Fitting a nanobody to a helix-turn-helix protein

A methionine sits near the end of a helix in this helix-turn-helix protein from Chitinophagaceae, and in the starting model all three CDR loops of a 117-residue nanobody gathered around its greasy, flexible side chain.

The target, which may be one domain of a larger protein: MAKSDKQPTVKQLSDSDIDQIFSRIGKILKEKRKQMDISLDDLAYESGVSRSTLTRMLDGEDVNVRNLLKVVYSLNLSIDQVISFKK

The starting nanobody: DVQLVESGGGVVQPGGSLRLSCVASGYTGRLFLVGWYRQAPGKEREKVAHIYSNDSIYYADSAKGRFTISRDESKNTVYLQMNSLRPEDTAAYYCRAFLRNSTSPYWGQGTLVTVSS

Predicted complex (target, then binder):
Amino acid sequence: MAKSDKQPTVKQLSDSDIDQIFSRIGKILKEKRKQMDISLDDLAYESGVSRSTLTRMLDGEDVNVRNLLKVVYSLNLSIDQVISFKK
Amino acid sequence: DVQLVESGGGVVQPGGSLRLSCVASGYTGRLFLVGWYRQAPGKEREKVAHIYSNDSIYYADSAKGRFTISRDESKNTVYLQMNSLRPEDTAAYYCRAFLRNSTSPYWGQGTLVTVSS
């Protein structure tokens, strides 16, 4: 059998991988907001996240984790529904 | 099974008042987001108001100052108090709700409101 005593090499997420994850997050959040029939202003009010930060987040831009948690909760989602390293 | 049942519709004169009720049955938890929608003949269904489980409230411009949405947890009921009614408020009124972490909303069957002299 192949040797297995080498330490595994830790694989790092590339910038491209991370960009794809944020793009997918933005798409999921956009679709949920539309399904719930709430406006960006409604979501800003309910989440406590500024409208400008919401726009960037929904467009797939990098935002801090605190803001992401607030928005995911306000959209009736759990974090595991939004973040996946697969793909 | 969860069901939403609206009641309280009827015929009133302009300036009158009605109180709509939406009762959730088959579910004992707190509803996450509850909304009132209306559809007038020949028009698209539109949101009137919503209330989140944390009691945050939204009103459409057409409802502000005249309608009040509220919740009674002991009866698992959401209300829409409609005051100063106008003929353009004539519509079928529907209750819509999400359960916490549900993927799809539930809809009631609707209750008819007619405002005419």
């Amino acid at each position: 059998m192949a040797k297995s005593d080498k330490q595994p090499t830790v694989k790092q997420l590339s910038d491209s991988d991370i960009d794809q994850i944020f793009s997918r997050i933005g798409k999921i959040l956009k679709e949920k907001r539309k399904q719930m029939d709430i406006s960006l202003d409604d979501l800003a009010y309910e989440s406590g996240v500024s409208r400008s930060t919401l726009t960037r987040m929904l467009d797939g831009e990098d935002v801090n984790v605190r803001n992401l948690l607030k928005v995911v909760y306000s959209l009736n989602l759990s974090i595991d529904q939004v973040i996946s390293f697969k793909k | 099974d969860v069901q939403l049942v609206e009641s309280g519709g009827g015929v009133v004169q302009p300036g009158g008042s009605l109180r709509l009720s939406c009762v959730a049955s088959g579910y004992t938890g707190r509803l996450f987001l509850v909304g009132w929608y209306r559809q007038a003949p020949g028009k698209e269904r539109e949101k009137v108001a919503h209330i989140y489980s944390n009691d945050s409230i939204y009103y459409a411009d057409s409802a502000k100052g005249r309608f009040t949405i509220s919740r009674d947890e002991s009866k698992n009921t959401v209300y829409l108090q409609m005051n100063s009614l106008r003929p353009e408020d004539t519509a079928a009124y529907y209750c819509r709700a999400f359960l916490r972490n549900s993927t799809s909303p539930y809809w009631g069957q609707g209750t008819l409101v007619t405002v005419s002299s």

The methionine is M36, with numbering running sequentially along each chain rather than by an antibody scheme. The binder met it with F32 and L33 from CDR1, Y52 from CDR2, and R96 and F98 from CDR3. Framework residues Y37 and K47 held the target's D37, while the rest of CDR3 reached the target's Q35, Y73 and N76.

All structures here were computed, and each change in binding reflects a model's rating of the interface, not a measurement. A script made every variant from the best design so far, which I call the template.

The first variant, R100N in CDR3, ranked worse. The arginine had rested against the target's Y73 and hydrogen bonded to its backbone and to N76. Asparagine kept no consistent contact, probably because it is too short to span the gap, and the binder's F32 also came away from M36.

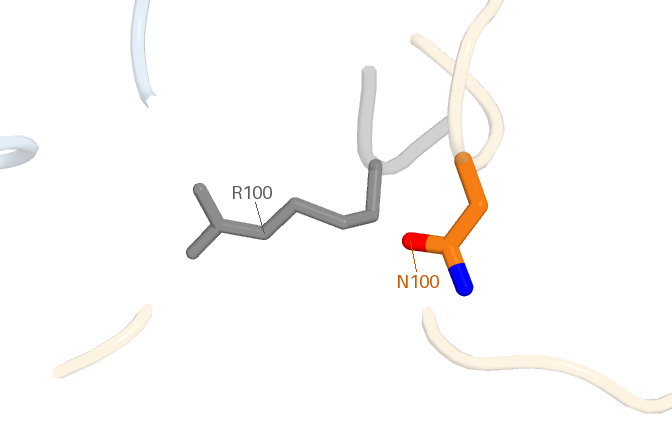
R100N, with the old side chain in gray, laid onto the new pose, and the new one in orange; target residues are blue in the close-ups, though none is near enough to appear here. In every panel, a dashed line is a polar contact in that particular model; the description keeps to bonds found in a majority of the models.

Y52R in CDR2 was predicted to be neutral, so the template stayed. Tyrosine had touched the target's M36 and E46. Arginine kept E46 and traded M36 for a salt bridge with D42, while the binder's R100 lost its bond to N76. A long, positive side chain suits these acidic neighbors, which may have offset the losses.

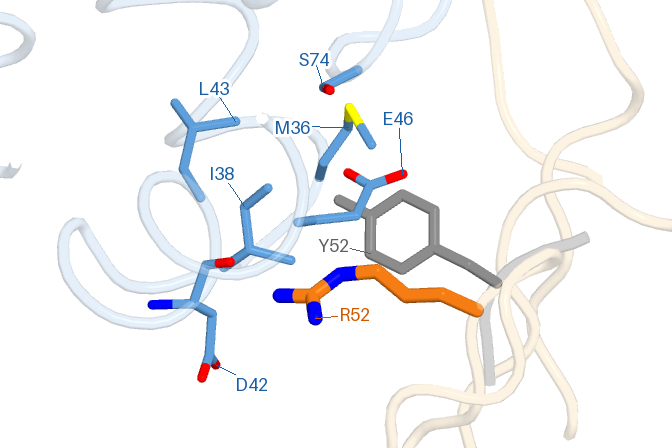
Y52R among the target's M36, I38, D42 and E46.

With R100L, computed binding went down. The model could not place this variant with confidence, so its contacts are unknown. Leucine is hydrophobic, but it lacks both the reach and the hydrogen bond donors that arginine had used at the target's Y73 and N76.

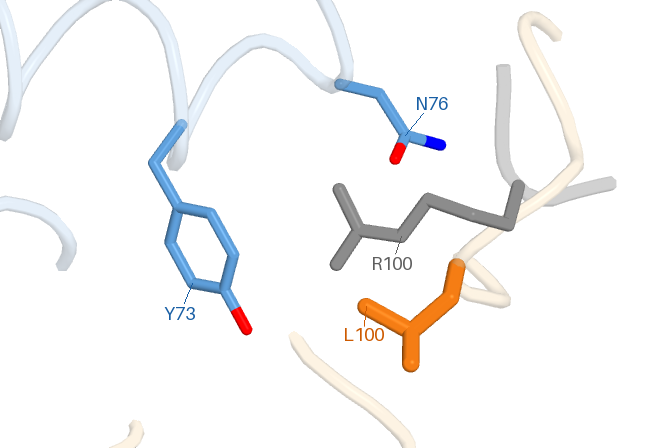
R100L beside the target's Y73 and N76.

The pair F32M and R100F was predicted to be damaging. Again the binding arrangement was uncertain. The variant gave up arginine's hydrogen bonds along with the CDR1 ring that had lain against the target's M36, L75 and N76, and the blame cannot be divided between the swaps.

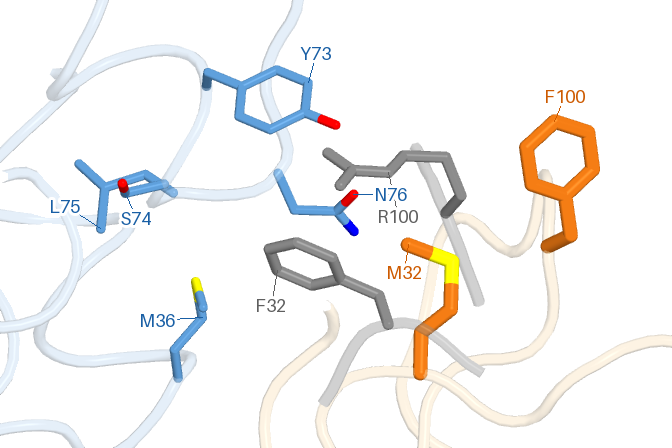
F32M and R100F laid onto the earlier pose, near the target's M36, Y73, L75 and N76.

L33P in CDR1 ranked far worse. Leucine had made a hydrophobic contact with the target's M36, and no reliable placement emerged for the proline variant. Proline restricts the backbone and removes its amide hydrogen, so it may have distorted the loop as well as shortening the side chain.

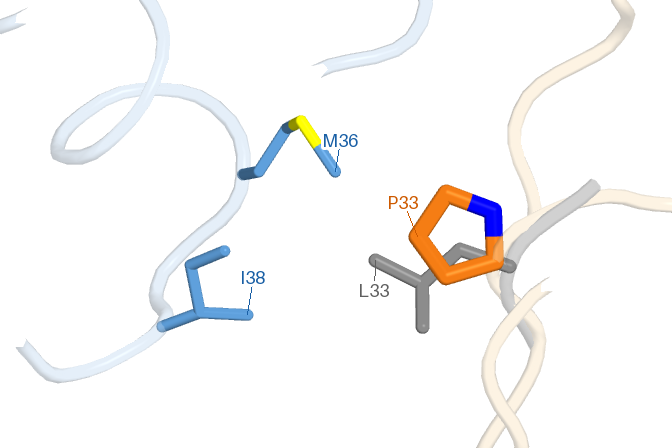
L33P laid onto the earlier pose, with the target's M36 and I38.

S56N in CDR2 and S102E in CDR3 together had a positive predicted effect, and both entered the template. The serines had only grazed the target, S56 at Y45 and E46, and S102 at K32 and N76. Now N56 settled against the target's Y45 and E102 hydrogen bonded to N76. That bond used the binder's backbone, so it is no evidence that the negative charge helped, and neither swap was tried alone.

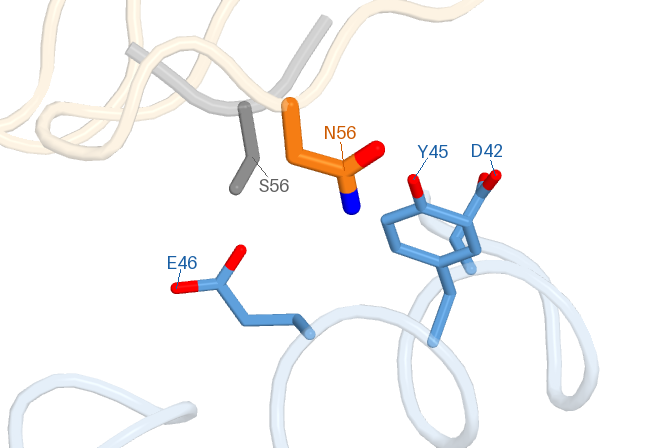
S56N beside the target's D42, Y45 and E46.

F32H sent computed binding sharply down. Phenylalanine had nestled among the target's M36, S74, L75 and N76, whereas histidine hydrogen bonded to E46 in a shifted pose. The binder's L33 slid from M36 to I38 and E46. The framework lost its hydrogen bonds to D37, although K47 found a salt bridge with D42. A smaller, polar ring seems a poor substitute in this partly greasy spot.

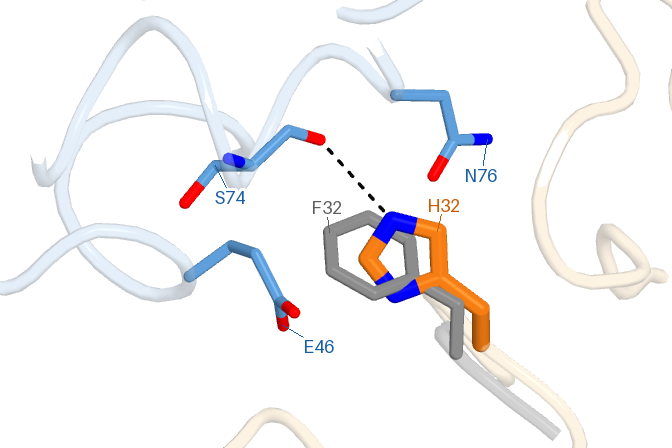
F32H with the target's E46, S74 and N76, the old binder laid onto the new pose.

The predicted effect of R96Y in CDR3 was negative. Arginine had leaned on the target's M36 and hydrogen bonded to the backbone of Q35 and M36, while tyrosine only brushed I38. The pose moved here too, taking L33 off M36 and breaking the bond from the binder's Y37 to D37. Backbone carbonyls at the end of a helix are natural partners for arginine, and this pairing may help fix the binder's position.

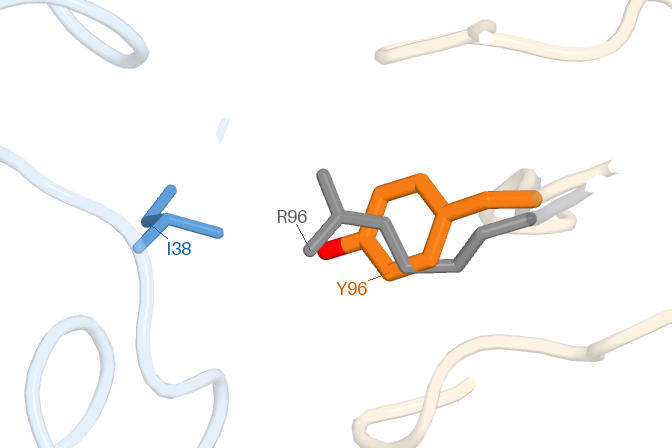
R96Y near the target's I38, the old binder laid onto the new pose.

Y52V ranked worse. Valine still touched the target's E46 but fell short of M36, and the binder's H50 lost contact with D42. A new salt bridge from K47 to D37 did not make up the difference. Arginine had also let go of M36, but it had the length to reach another partner.

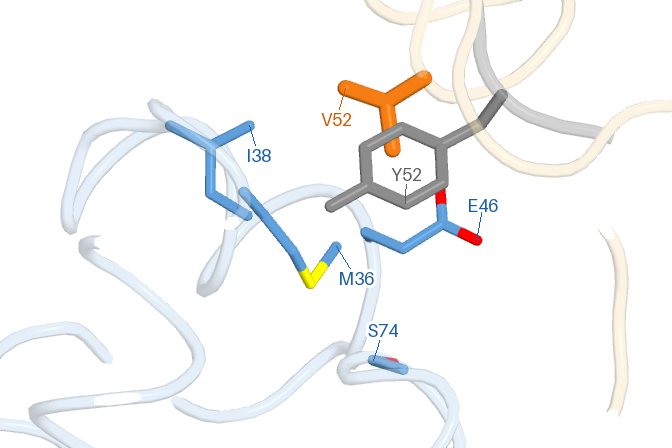
Y52V with the target's M36, I38, E46 and S74.

N54S in CDR2 was predicted to be beneficial and joined the template. Both asparagine and serine hydrogen bonded to the target's E46. The visible difference lay nearby, where the binder's Y52 gained a contact with I38. Perhaps the smaller side chain let the loop sit more snugly while still offering the carboxylate a donor.

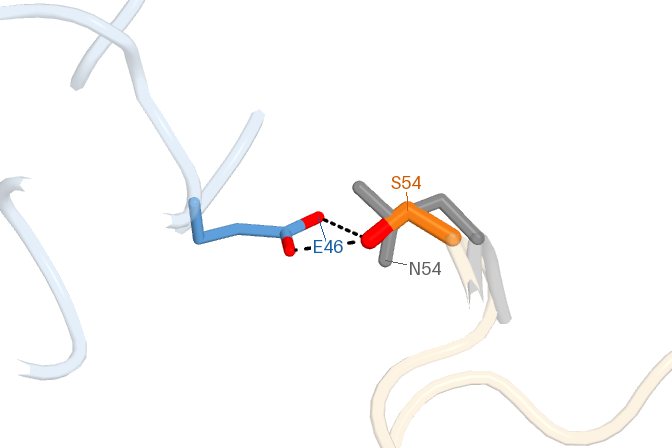
N54S beside the target's E46.

When L33Y was combined with F98W in CDR3, computed binding fell. Y33 kept leucine's contact with the target's M36, bonded to its backbone and reached I38, while W98 covered Q35 and M36 as phenylalanine had. The binder's Y52 and S53 also gained hydrogen bonds, though H50 left I38. These mostly richer contacts do not explain the drop, and either swap could have been responsible.

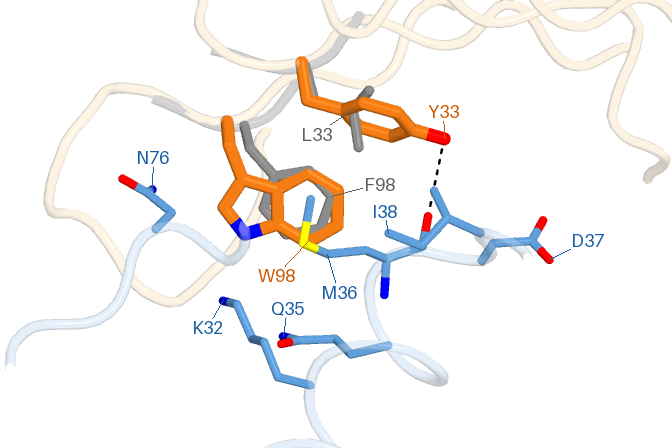
L33Y and F98W around the target's Q35, M36, D37 and I38.

N101R in CDR3 was predicted to be tolerated, with no gain, and was not kept. Old and new residues both bonded to the target's N76 through their backbone, which probably explains why the side chain mattered little. Next door, R100 moved its hydrogen bond from the backbone of Y73 to the side chain.

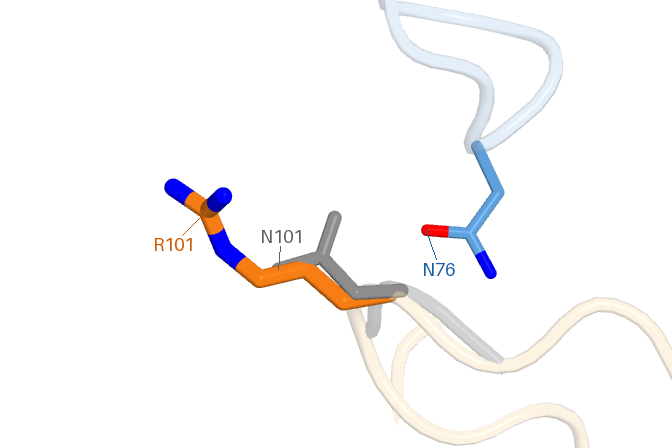
N101R beside the target's N76.

Y52N with S54N, a return to the original residue at 54, was predicted to be strongly deleterious. Both asparagines hydrogen bonded to the target's E46, as did the binder's S53, and K47 formed a salt bridge with D37. However, the tyrosine's cover over M36 and I38 was gone, as were contacts from Y37 to D37 and H50 to D42. Undoing a helpful swap probably contributed, and extra bonds to E46 apparently could not replace a large side chain at 52.

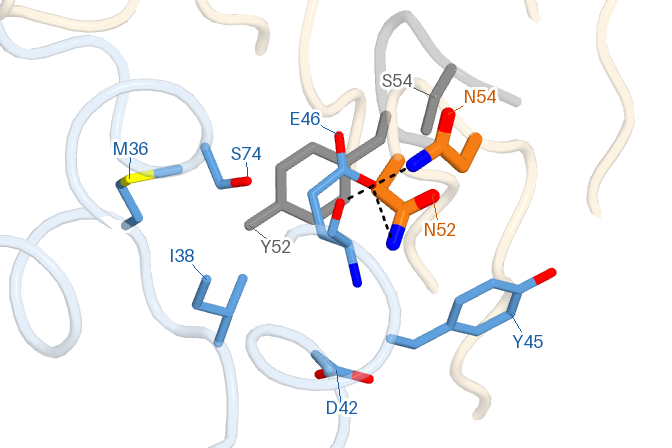
Y52N and S54N with the target's M36, I38, D42 and E46.

F32P ranked worse. Proline stayed against the target's N76 but lost phenylalanine's contacts with M36 and L75, and the binder's R100 exchanged the backbone of Y73 for N76. Like histidine, proline failed to keep this position on the hydrophobic side chains.

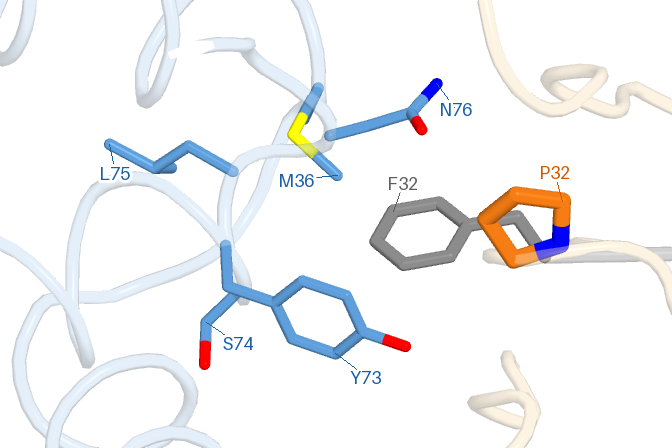
F32P among the target's M36, Y73, L75 and N76.

L99M and S104T, both in CDR3, left computed binding about level and were not carried forward. Position 99 still bonded to the target's N76 through its backbone, and position 104 still only skimmed Q35, so neither side chain appeared to do much at the interface. The salt bridge from K47 to D37 turned up again without an evident benefit.

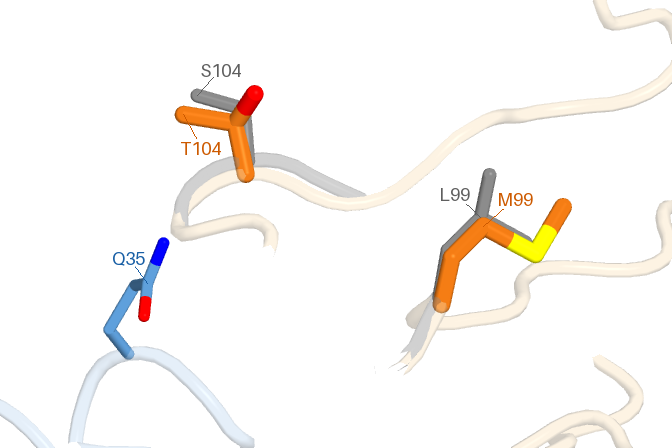
L99M and S104T, shown with the target's Q35.

F32Y together with H50N in CDR2 ranked far worse. The model found no arrangement it could trust. In the template, F32 had touched the target's M36, L75 and N76, and H50 had lain against I38 and D42. An added hydroxyl could have disturbed the first patch, or a smaller side chain the second, but this variant cannot separate the two.

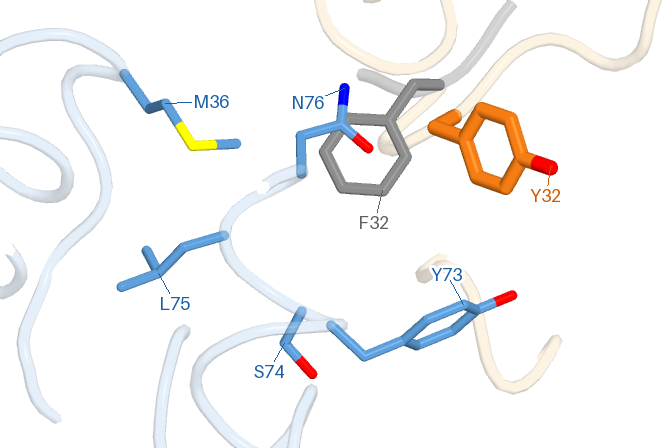
F32Y near the target's M36, Y73, L75 and N76.

N56F was predicted to be deleterious. Phenylalanine kept asparagine's contact with the target's Y45 and added one with D42. A nonpolar ring against a carboxylate may be an unfavorable match, so touching more of the target need not mean fitting it better.

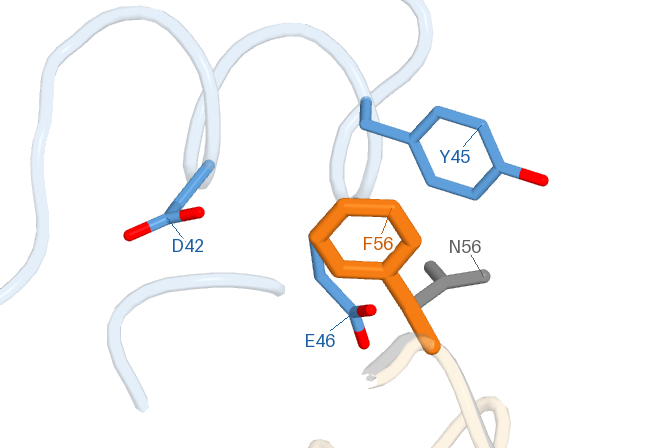
N56F with the target's D42, Y45 and E46.

For N56K with S104L, the predicted effect was negative. Lysine lay against the target's Y45 as asparagine had, with no salt bridge despite the acids nearby, and leucine remained as marginal at Q35 as serine. Elsewhere, the binder's H50 lost I38 and R96 lost its bond to the backbone of Q35. Those indirect losses may account for the result, though they cannot be pinned on either swap.

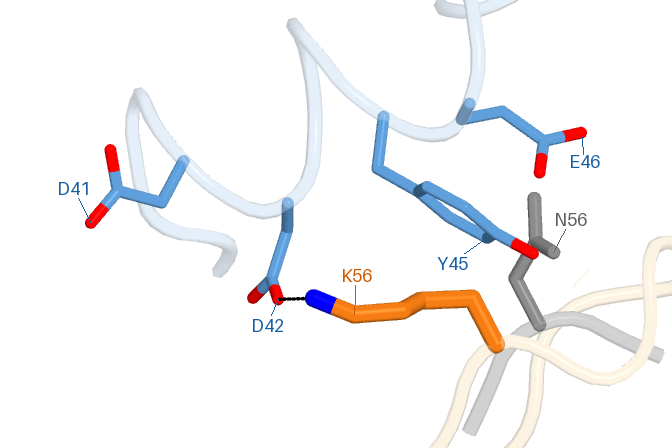
N56K near the target's D41, D42, Y45 and E46.

Y52W was predicted to be advantageous and became the template. Tryptophan kept tyrosine's contacts with the target's M36, I38 and E46, and also lay against D42 and hydrogen bonded to it. The binder's H50 now met D42 through a hydrogen bond, and K47 formed its salt bridge with D37. The indole seems to unite what tyrosine and arginine had offered separately: a broad face for the hydrophobic residues and a donor for the acid.

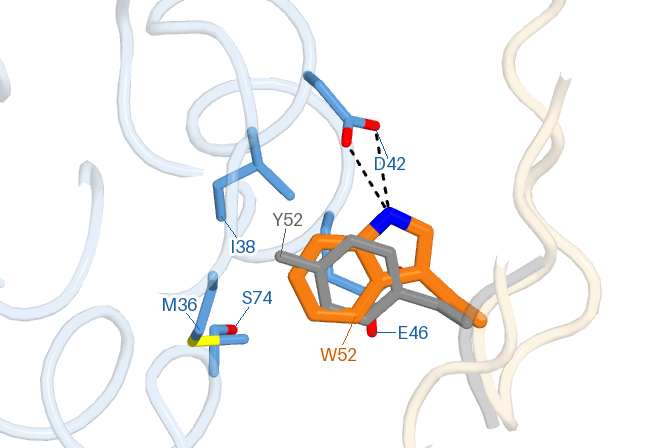
Y52W among the target's M36, I38, D42 and E46.

That variant was the best overall, carrying Y52W, N54S, S56N and S102E. It ranked far better than the start, and its interface was predicted with confidence.

The final nanobody: DVQLVESGGGVVQPGGSLRLSCVASGYTGRLFLVGWYRQAPGKEREKVAHIWSSDNIYYADSAKGRFTISRDESKNTVYLQMNSLRPEDTAAYYCRAFLRNETSPYWGQGTLVTVSS

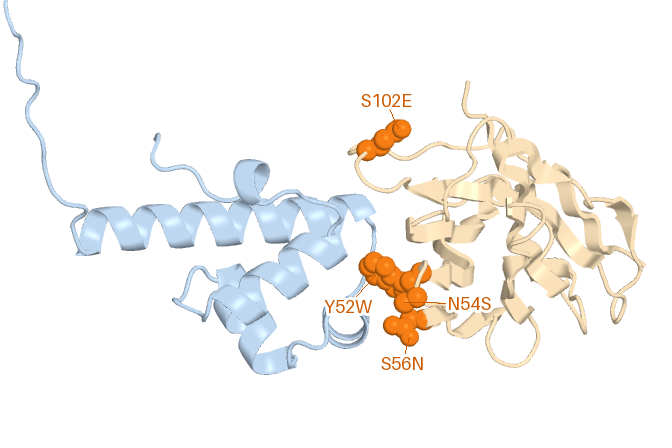
The final complex, with the target in pale blue, the binder in pale orange and the side chains that differ from the start as orange spheres.

For this target, the predictions favor a hydrophobic collar around M36, made of the binder's F32, L33, W52 and F98, with hydrogen bond donors around it. Position 52 did best with a large aromatic side chain that covered M36 and I38 while bonding to D42. Small polar residues suited 54 and 56, where serine and asparagine both bonded to the target's E46 in the final model, and N56 also rested on Y45. Arginine was preferred at 96 and 100, reaching the target's backbone at M36 and Y73. The binder's H50 at I38 and D42, and its Y37 and K47 at D37, supported the site, though none was swapped alone.

The binder's 99, 101 and 102 held the target's N76 through their backbone, as T103 held K32 and Q35, so loop shape probably matters more there than side chain identity. The predictions argue against replacing F32 or either arginine, putting proline at 32 or 33, shrinking 52, or placing a greasy ring at 56. They also discourage giving up the cover over M36 and I38 in exchange for more hydrogen bonds to E46.